# Side-chain replacements in a nanobody against a Nitrobacteraceae toxin

The target is a toxin from Nitrobacteraceae: MANRFRKTPQADLDLDSIWEFIASDSVPAAEKQIGRFGEIFEMLMENPLAGRERRELRADLRSFSVGNYIIFYVPLPDGVEIIRIMHGRQDIGSDDMQ

The starting nanobody, numbered sequentially along its chain, is: EVQLVESGGGLVQPGGSLRLSCAASGFTGSINLMGWFRQAPGQEREFVALIWGSGGDTDYSDSAKGRFTISRDNAKNTVYLQMNSLKPEDTGVYFCAALSREYIGGGYRFRLYWGQGTQVTVSS

Structure prediction before any mutation:
């Protein structure tokens, strides 16, 4: 079975919001950033333990930083599930990781 | 066969510098990103720095920003990590990683490869 990743509905909305924010200044920059999230998702599904543990926010949660953004995810037996993608300056709490 | 070979680790005093190298060979596809991770005894492997295959942009962990510089020689498929202002908490095994896009079984898939690691010890 090949490894895979899934995104929660909120993670999809996060990606849309990030794209819109960056695209207000530069559509090419927005496209580039979204592509880089995708490459990190690919890396994480091949090595689910690459990110650091974030047990203070949620059991089994891990995070990986890309630029000013933080990818929150949970390892699965066959990959990862992307929970949230948030800017590092946001107020991040346990309620965000549902 | 694909190989990532790290070198340049060693024992250094606090405030000192080291330059790590990672030579990649045997890749048949494009290398989309390369990076460095580190692991101290009893700890999980943590991200240090990465460099993107196209454009040469970089990203760093908070602990590495301002002290470490990742760079890449595309002609040699070699990535470097210049570590300055080293602190005892930088001690650990440093692993090179590479994400490659490969054609396997009628489709493209990403593969993540790791080197063997090189020891960095920062101590007076």
């Amino acid at each position: 079975m090949a490894n895979r990743f899934r995104k929660t509905p909120q993670a999809d909305l996060d990606l849309d919001s990030i794209w819109e924010f960056i695209a207000s200044d530069s559509v090419p920059a927005a496209e580039k950033q979204i592509g880089r999230f995708g490459e990190i998702f690919e890396m994480l599904m091949e090595n689910p333990l690459a990110g650091r543990e974030r047990r203070e926010l949620r059991a089994d949660l891990r995070s990986f930083s890309v630029g000013n953004y933080i990818i929150f995810y949970v390892p699965l037996p066959d990959g990862v599930e992307i929970i949230r993608i948030m800017h590092g300056r946001q107020d991040i709490g346990s309620d965000d990781m549902q | 066969e694909v190989q990532l070979v790290e070198s340049g680790g060693g024992l250094v005093q606090p405030g000192g510098s080291l330059r790590l190298s990672c030579a990649a060979s045997g890749f048949t596809g494009s290398i989309n990103l390369m990076g460095w991770f580190r692991q101290a005894p009893g700890q999980e492997r943590e991200f240090v720095a990465l460099i993107w295959g196209s454009g040469g942009d970089t990203d760093y962990s908070d602990s590495a920003k301002g002290r470490f510089t990742i760079s890449r020689d595309n002609a040699k498929n070699t990535v470097y990590l210049q570590m300055n202002s080293l602190k005892p908490e930088d001690t650990g095994v440093y692993f090179c990683a590479a994400l490659s896009r490969e054609y396997i079984g009628g489709g493209y898939r990403f593969r993540l490869y790791w080197g063997q690691g090189t020891q960095v010890t920062v101590s007076s």

All structures and effects on binding described here are computed predictions, not measurements.

## The CDR loops against the toxin's helix and strand

The first variant, p.Leu99Val in the nanobody's CDR3, comes out far behind the starting design in the prediction. Leu99 rests against Glu39 and Glu42 on a toxin helix, whereas with valine the model finds no reliable placement for the nanobody. Valine is shorter and branches closer to the backbone, so it may fit that surface poorly. The starting design remains the reference, the best design so far, on which each new variant is built.

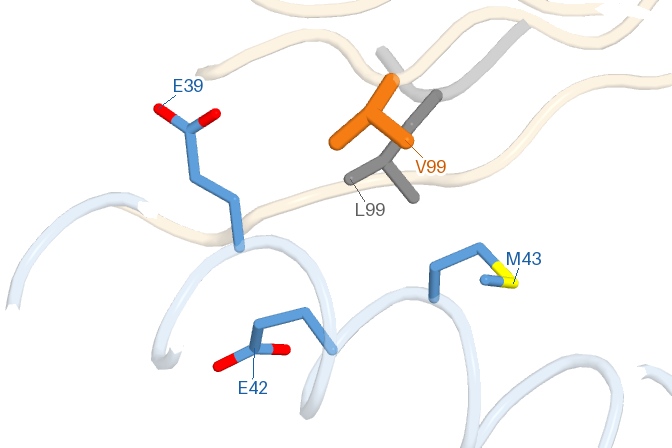
The p.Leu99Val site, with the old side chain in gray, the new one in orange, and toxin Glu39, Glu42 and Met43 in blue. The close-ups each come from a single predicted structure, whose polar contacts are dashed; a bond that most other predictions lack is treated as absent in the text.

Combining p.Asn32Tyr in CDR1, p.Asp57Trp in CDR2 and p.Phe110Lys in CDR3 is predicted to diminish binding greatly. In the reference, Asn32 hydrogen-bonds to toxin Glu39, Asp57 forms a salt bridge with toxin Arg36, and Phe110 lies against toxin Glu42. The variant has no dependable docked structure. Losing the salt bridge could contribute, but the three effects cannot be separated.

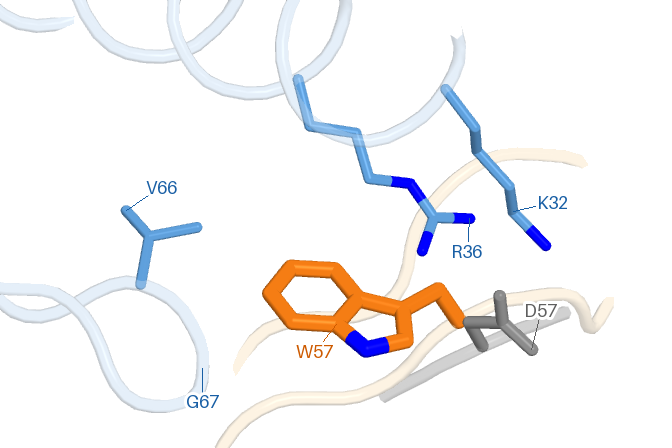
The p.Asp57Trp replacement, laid onto the reference pose, with toxin Lys32, Arg36, Val66 and Gly67.

With p.Leu50Asp in CDR2, the nanobody is less likely to bind, by the model. Leu50 meets Phe64 on a toxin strand, and the aspartate variant cannot be placed with confidence. Burying a carboxylate against an aromatic ring probably costs hydration and offers little in return.

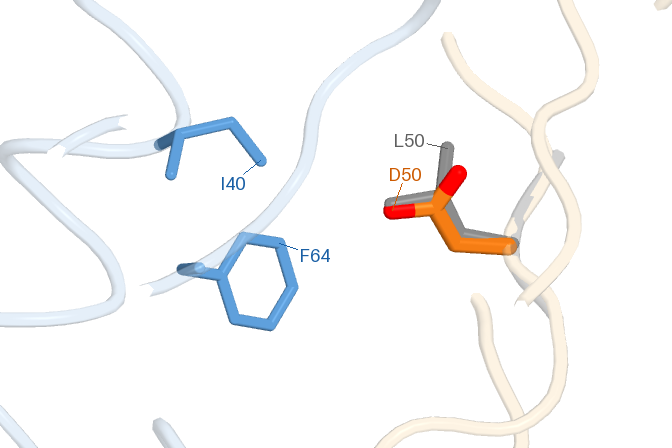
The p.Leu50Asp replacement, laid onto the reference pose, beside toxin Ile40 and Phe64.

A variant joining p.Trp52His in CDR2 with p.Leu99Asn and p.Phe110Lys in CDR3 falls far behind in the prediction. The broad ring of Trp52 spans toxin Arg36, Glu39, Ile40 and Val66, linking helix and strand. All three replacements exchange hydrophobic surface for more polar groups, which may be why no convincing complex emerges, though none can be blamed individually.

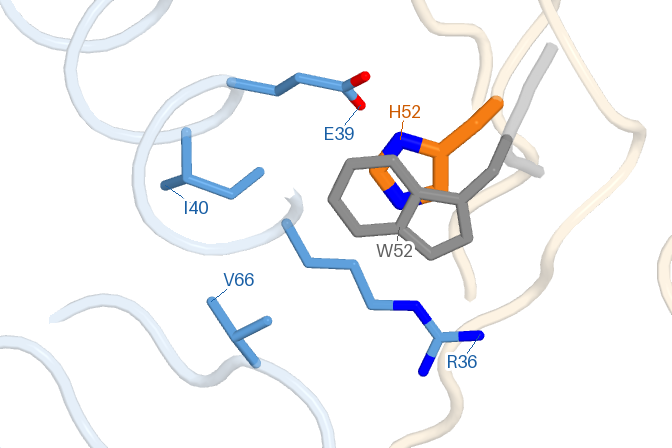
The p.Trp52His site among toxin Arg36, Glu39, Ile40 and Val66.

The replacement p.Phe110Tyr in CDR3 is predicted to boost binding. Phenylalanine contacts toxin Glu42, while tyrosine lies against both Glu39 and Glu42. Elsewhere, nanobody Asp59 gains contact with toxin Val66. Keeping the ring and adding a hydroxyl plausibly suits these glutamates, which offer nonpolar stems and hydrogen-bond-accepting tips. Tyr110 is carried forward in the new reference.

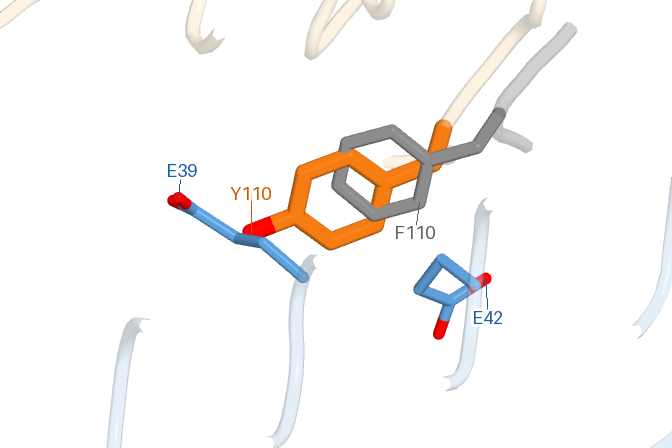
The p.Phe110Tyr site beside toxin Glu39 and Glu42.

## The strand's end and the helix glutamates

In CDR2, p.Asp59Tyr makes the nanobody far less likely to bind, by the model. Asp59 touches toxin Val66 and hydrogen-bonds to the backbone of Gly67. Tyrosine instead bonds to the backbone of toxin Ser65 and Val66 and lies along Ser65 through Gly67, while nanobody Trp52 gains a hydrogen bond to toxin Glu39.

There are also losses: nanobody Asn32 and Glu44 no longer rest against toxin Glu39 and Leu49, respectively, and the backbone of nanobody Ser54 loses its bond to toxin Arg36. The larger ring may shift the whole nanobody, so that local gains cost contacts elsewhere.

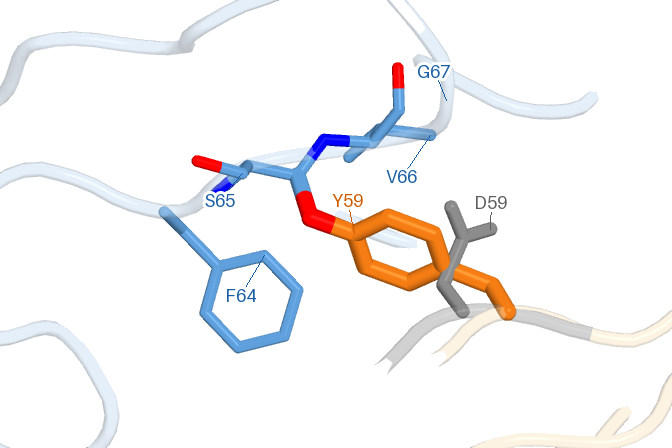
The p.Asp59Tyr site with toxin Phe64, Ser65, Val66 and Gly67.

The CDR3 variant p.Leu99Ile comes out far behind in the prediction. Leucine's contacts with toxin Glu39 and Glu42 give way to an uncertain arrangement of the two proteins. Isoleucine matches leucine in size but branches at the beta carbon, as valine does, suggesting that shape matters here beyond hydrophobicity.

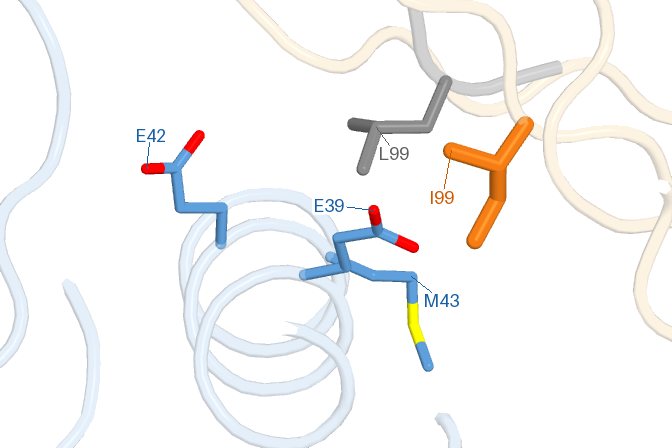
The p.Leu99Ile site facing toxin Glu39, Glu42 and Met43.

Introducing p.Asp59Met in CDR2 is predicted to diminish binding sharply. The model settles on no trustworthy complex. Methionine is longer than aspartate and lacks its carboxylate, so it probably cannot reproduce the hydrogen bond to the backbone of toxin Gly67.

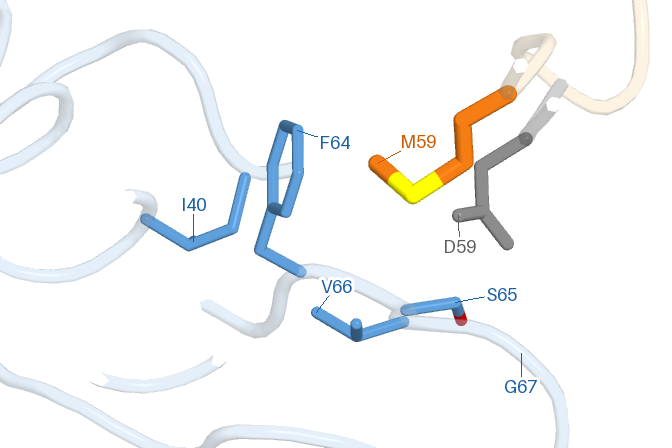
The p.Asp59Met site with toxin Ile40, Phe64, Ser65, Val66 and Gly67.

## The helix face from Arg36 to Glu46

With p.Asn32His in CDR1, the variant comes out about level with the reference in the prediction. Histidine, like asparagine, touches toxin Glu39 and hydrogen-bonds to it, so either polar side chain appears adequate. The reference keeps Asn32.

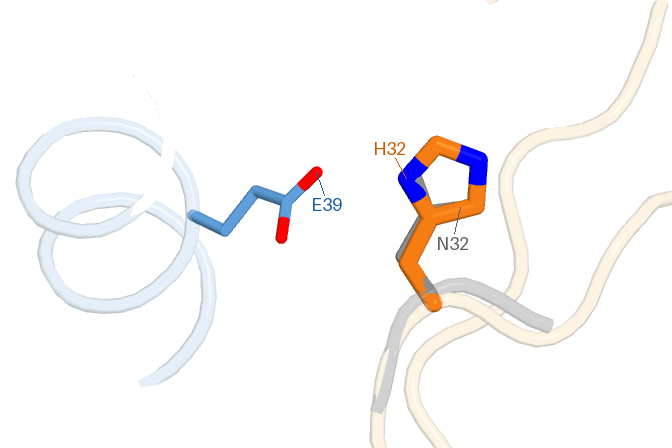
The p.Asn32His site next to toxin Glu39.

The CDR2 replacement p.Ser54Asp leaves predicted binding essentially unchanged. Both residues bond to toxin Arg36 through their backbone, which may explain why the side chain matters little in this exchange. The added charge forms no salt bridge, and Ser54 stays.

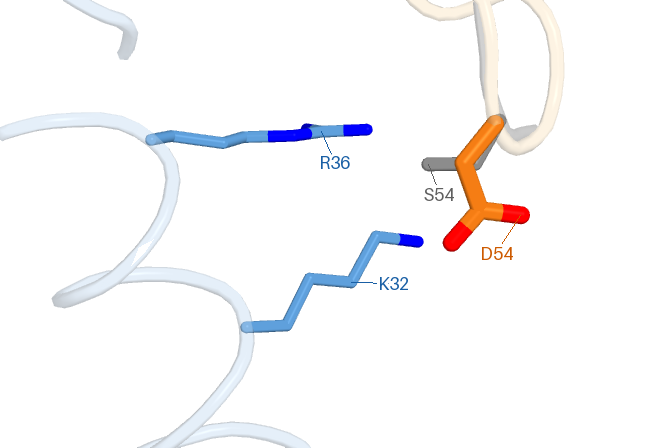
The p.Ser54Asp site near toxin Lys32 and Arg36.

By the model, p.Tyr110Lys in CDR3 leaves the nanobody much less likely to bind. Lysine might seem a natural partner for toxin Glu39 and Glu42, yet the variant has no well-defined position on the target. Since both phenylalanine and tyrosine serve here, a ring laid against the glutamates appears more valuable than an opposite charge.

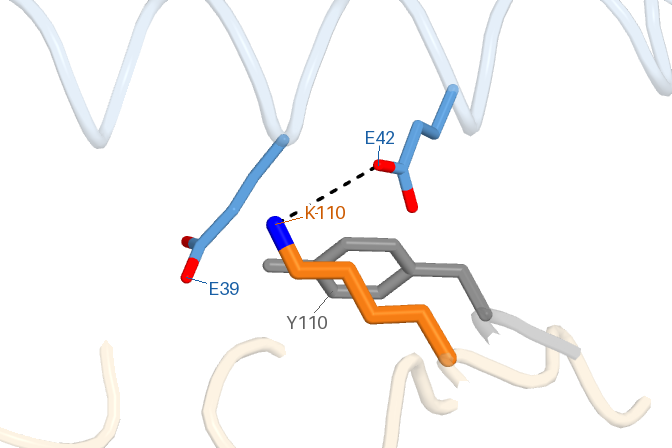
The p.Tyr110Lys site beside toxin Glu39 and Glu42.

Together, p.Leu33Met in CDR1 and p.Ser54Trp and p.Asp59Gln in CDR2 put the variant far behind in the prediction. In the reference, Leu33 only grazes toxin Ile40, while Ser54 and Asp59 bond to toxin Arg36 and Gly67, respectively. No reliable structure shows what replaces these contacts. Earlier variants make the loss of Asp59 a plausible cause, but this combination does not isolate it.

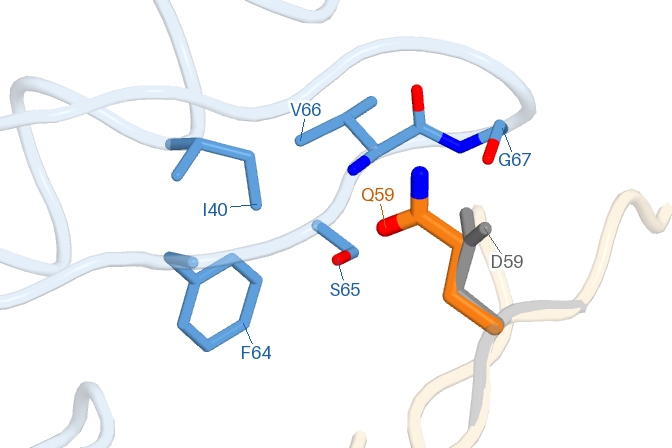
The p.Asp59Gln replacement, laid onto the reference pose, with toxin Ile40, Phe64, Ser65, Val66 and Gly67.

Made now alongside Tyr110, p.Leu99Val is predicted to diminish binding severely. As before, removing the leucine that meets toxin Glu39 and Glu42 leaves the docking uncertain. The tyrosine evidently does not compensate, although it contacts the same glutamates.

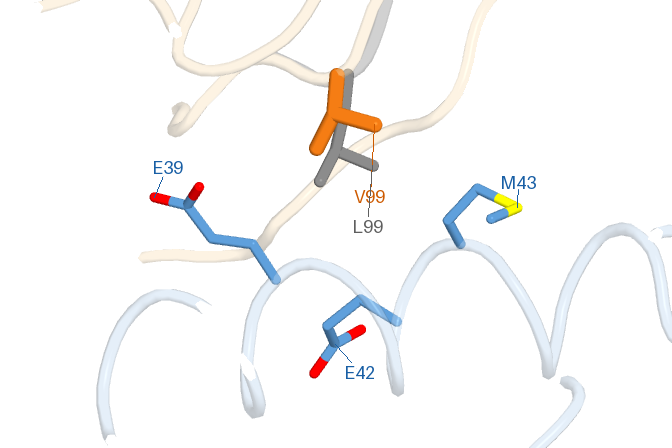
The p.Leu99Val site with toxin Glu39, Glu42 and Met43.

The CDR1 variant p.Leu33Phe comes out far ahead in the prediction. Where leucine merely brushes toxin Ile40, phenylalanine presses against Glu39 and Met43. The larger ring probably fills underused space, and methionine is a favorable neighbor for aromatic groups. Nanobody Leu99 loses contact with toxin Glu42, apparently an affordable cost. Phe33 joins Tyr110 in the reference.

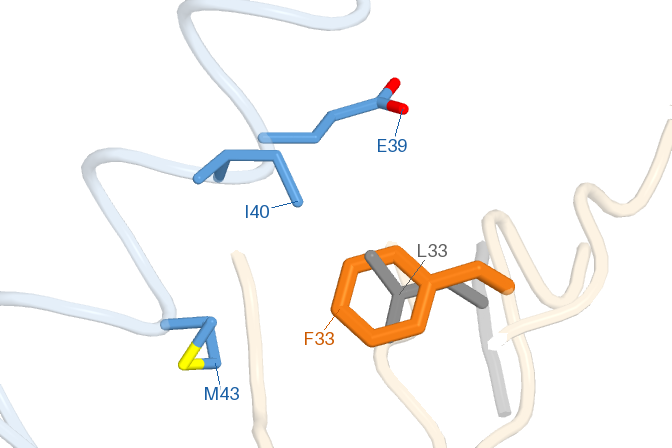
The p.Leu33Phe site among toxin Glu39, Ile40 and Met43.

A nanobody carrying p.Asn32Lys in CDR1 with p.Arg101Leu and p.Arg109Glu in CDR3 is more likely to bind, by the model. Its Lys32 still touches toxin Glu39 but lacks asparagine's hydrogen bond, and its Phe33 and Trp52 lose their contacts with that glutamate. Positions 101 and 109 make no persistent contact with the toxin before or after. The contacts do not explain the gain, and no single replacement can be credited. All three pass into the reference.

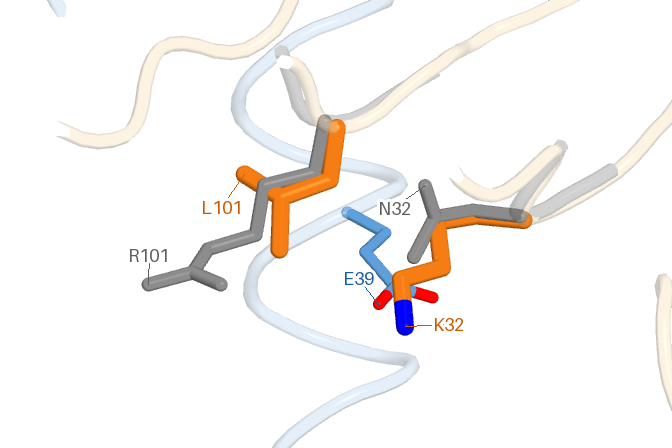
The p.Asn32Lys and p.Arg101Leu sites, shown with toxin Glu39.

The combination of p.Asp59Ile in CDR2 with p.Tyr110Phe and p.Leu112Asp in CDR3 is predicted to diminish binding greatly. In the current reference, Asp59 bonds to the backbone of toxin Gly67, Tyr110 hydrogen-bonds to toxin Glu39, and Leu112 lies against toxin Met43 and Glu46. The variant cannot be docked convincingly. It removes hydrogen-bonding groups and puts a negative charge near Glu46, any of which could contribute, and it is not kept.

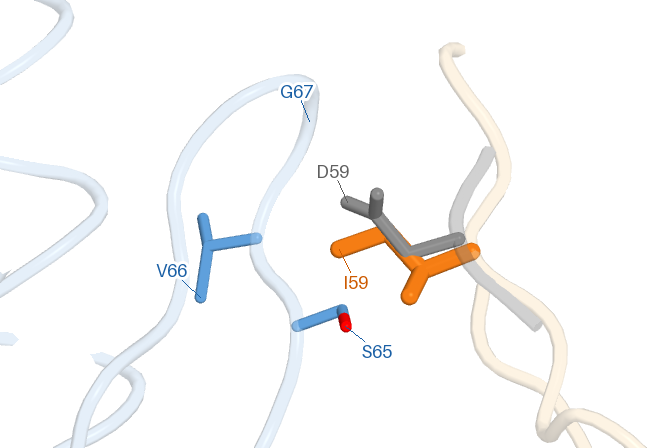
The p.Asp59Ile site beside toxin Ser65, Val66 and Gly67.

## The interface as a whole

The best design overall carries p.Asn32Lys, p.Leu33Phe, p.Arg101Leu, p.Arg109Glu and p.Phe110Tyr. It comes out far ahead of the starting nanobody in the prediction, and its interface is modelled with confidence.

Its sequence is: EVQLVESGGGLVQPGGSLRLSCAASGFTGSIKFMGWFRQAPGQEREFVALIWGSGGDTDYSDSAKGRFTISRDNAKNTVYLQMNSLKPEDTGVYFCAALSLEYIGGGYEYRLYWGQGTQVTVSS

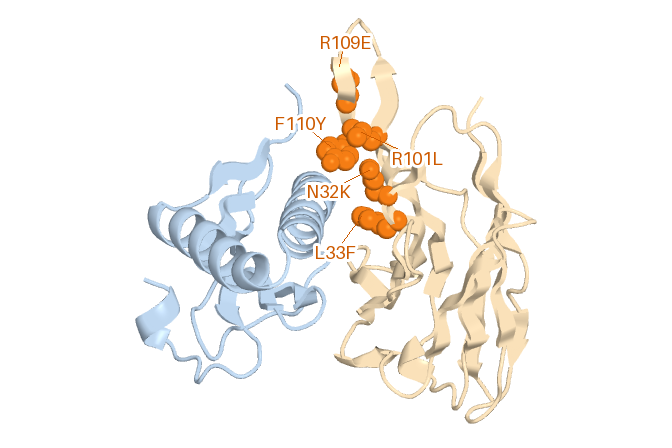
The final complex, with the toxin in pale blue, the nanobody in pale orange, and side chains that differ from the start as orange spheres.

Along the toxin helix, the predictions favor aromatic and well-fitted hydrophobic side chains, despite the helix's many charges. Nanobody Phe33 covers toxin Met43, Tyr110 supplies a ring and a hydroxyl to the patch formed by toxin Glu39 and Glu42, and position 99 favors leucine. Trp52, Leu112 and the salt-bridging Asp57 also contact the helix, although their individual importance is untested.

At the toxin strand, the predictions favor hydrophobic Leu50 against the target's Phe64 and compact Asp59 at the backbone of its Gly67. The nanobody framework extends the modelled interface, with Phe37 and Phe47 on toxin Ala50 and a salt bridge from Asp62 to toxin Arg52. Nanobody positions 32 and 54 tolerate some polar alternatives.

By the model, the changes to avoid in the nanobody are beta-branched residues at 99, bulkier residues at 59, a negative charge at 50, and lysine in place of the ring at 110.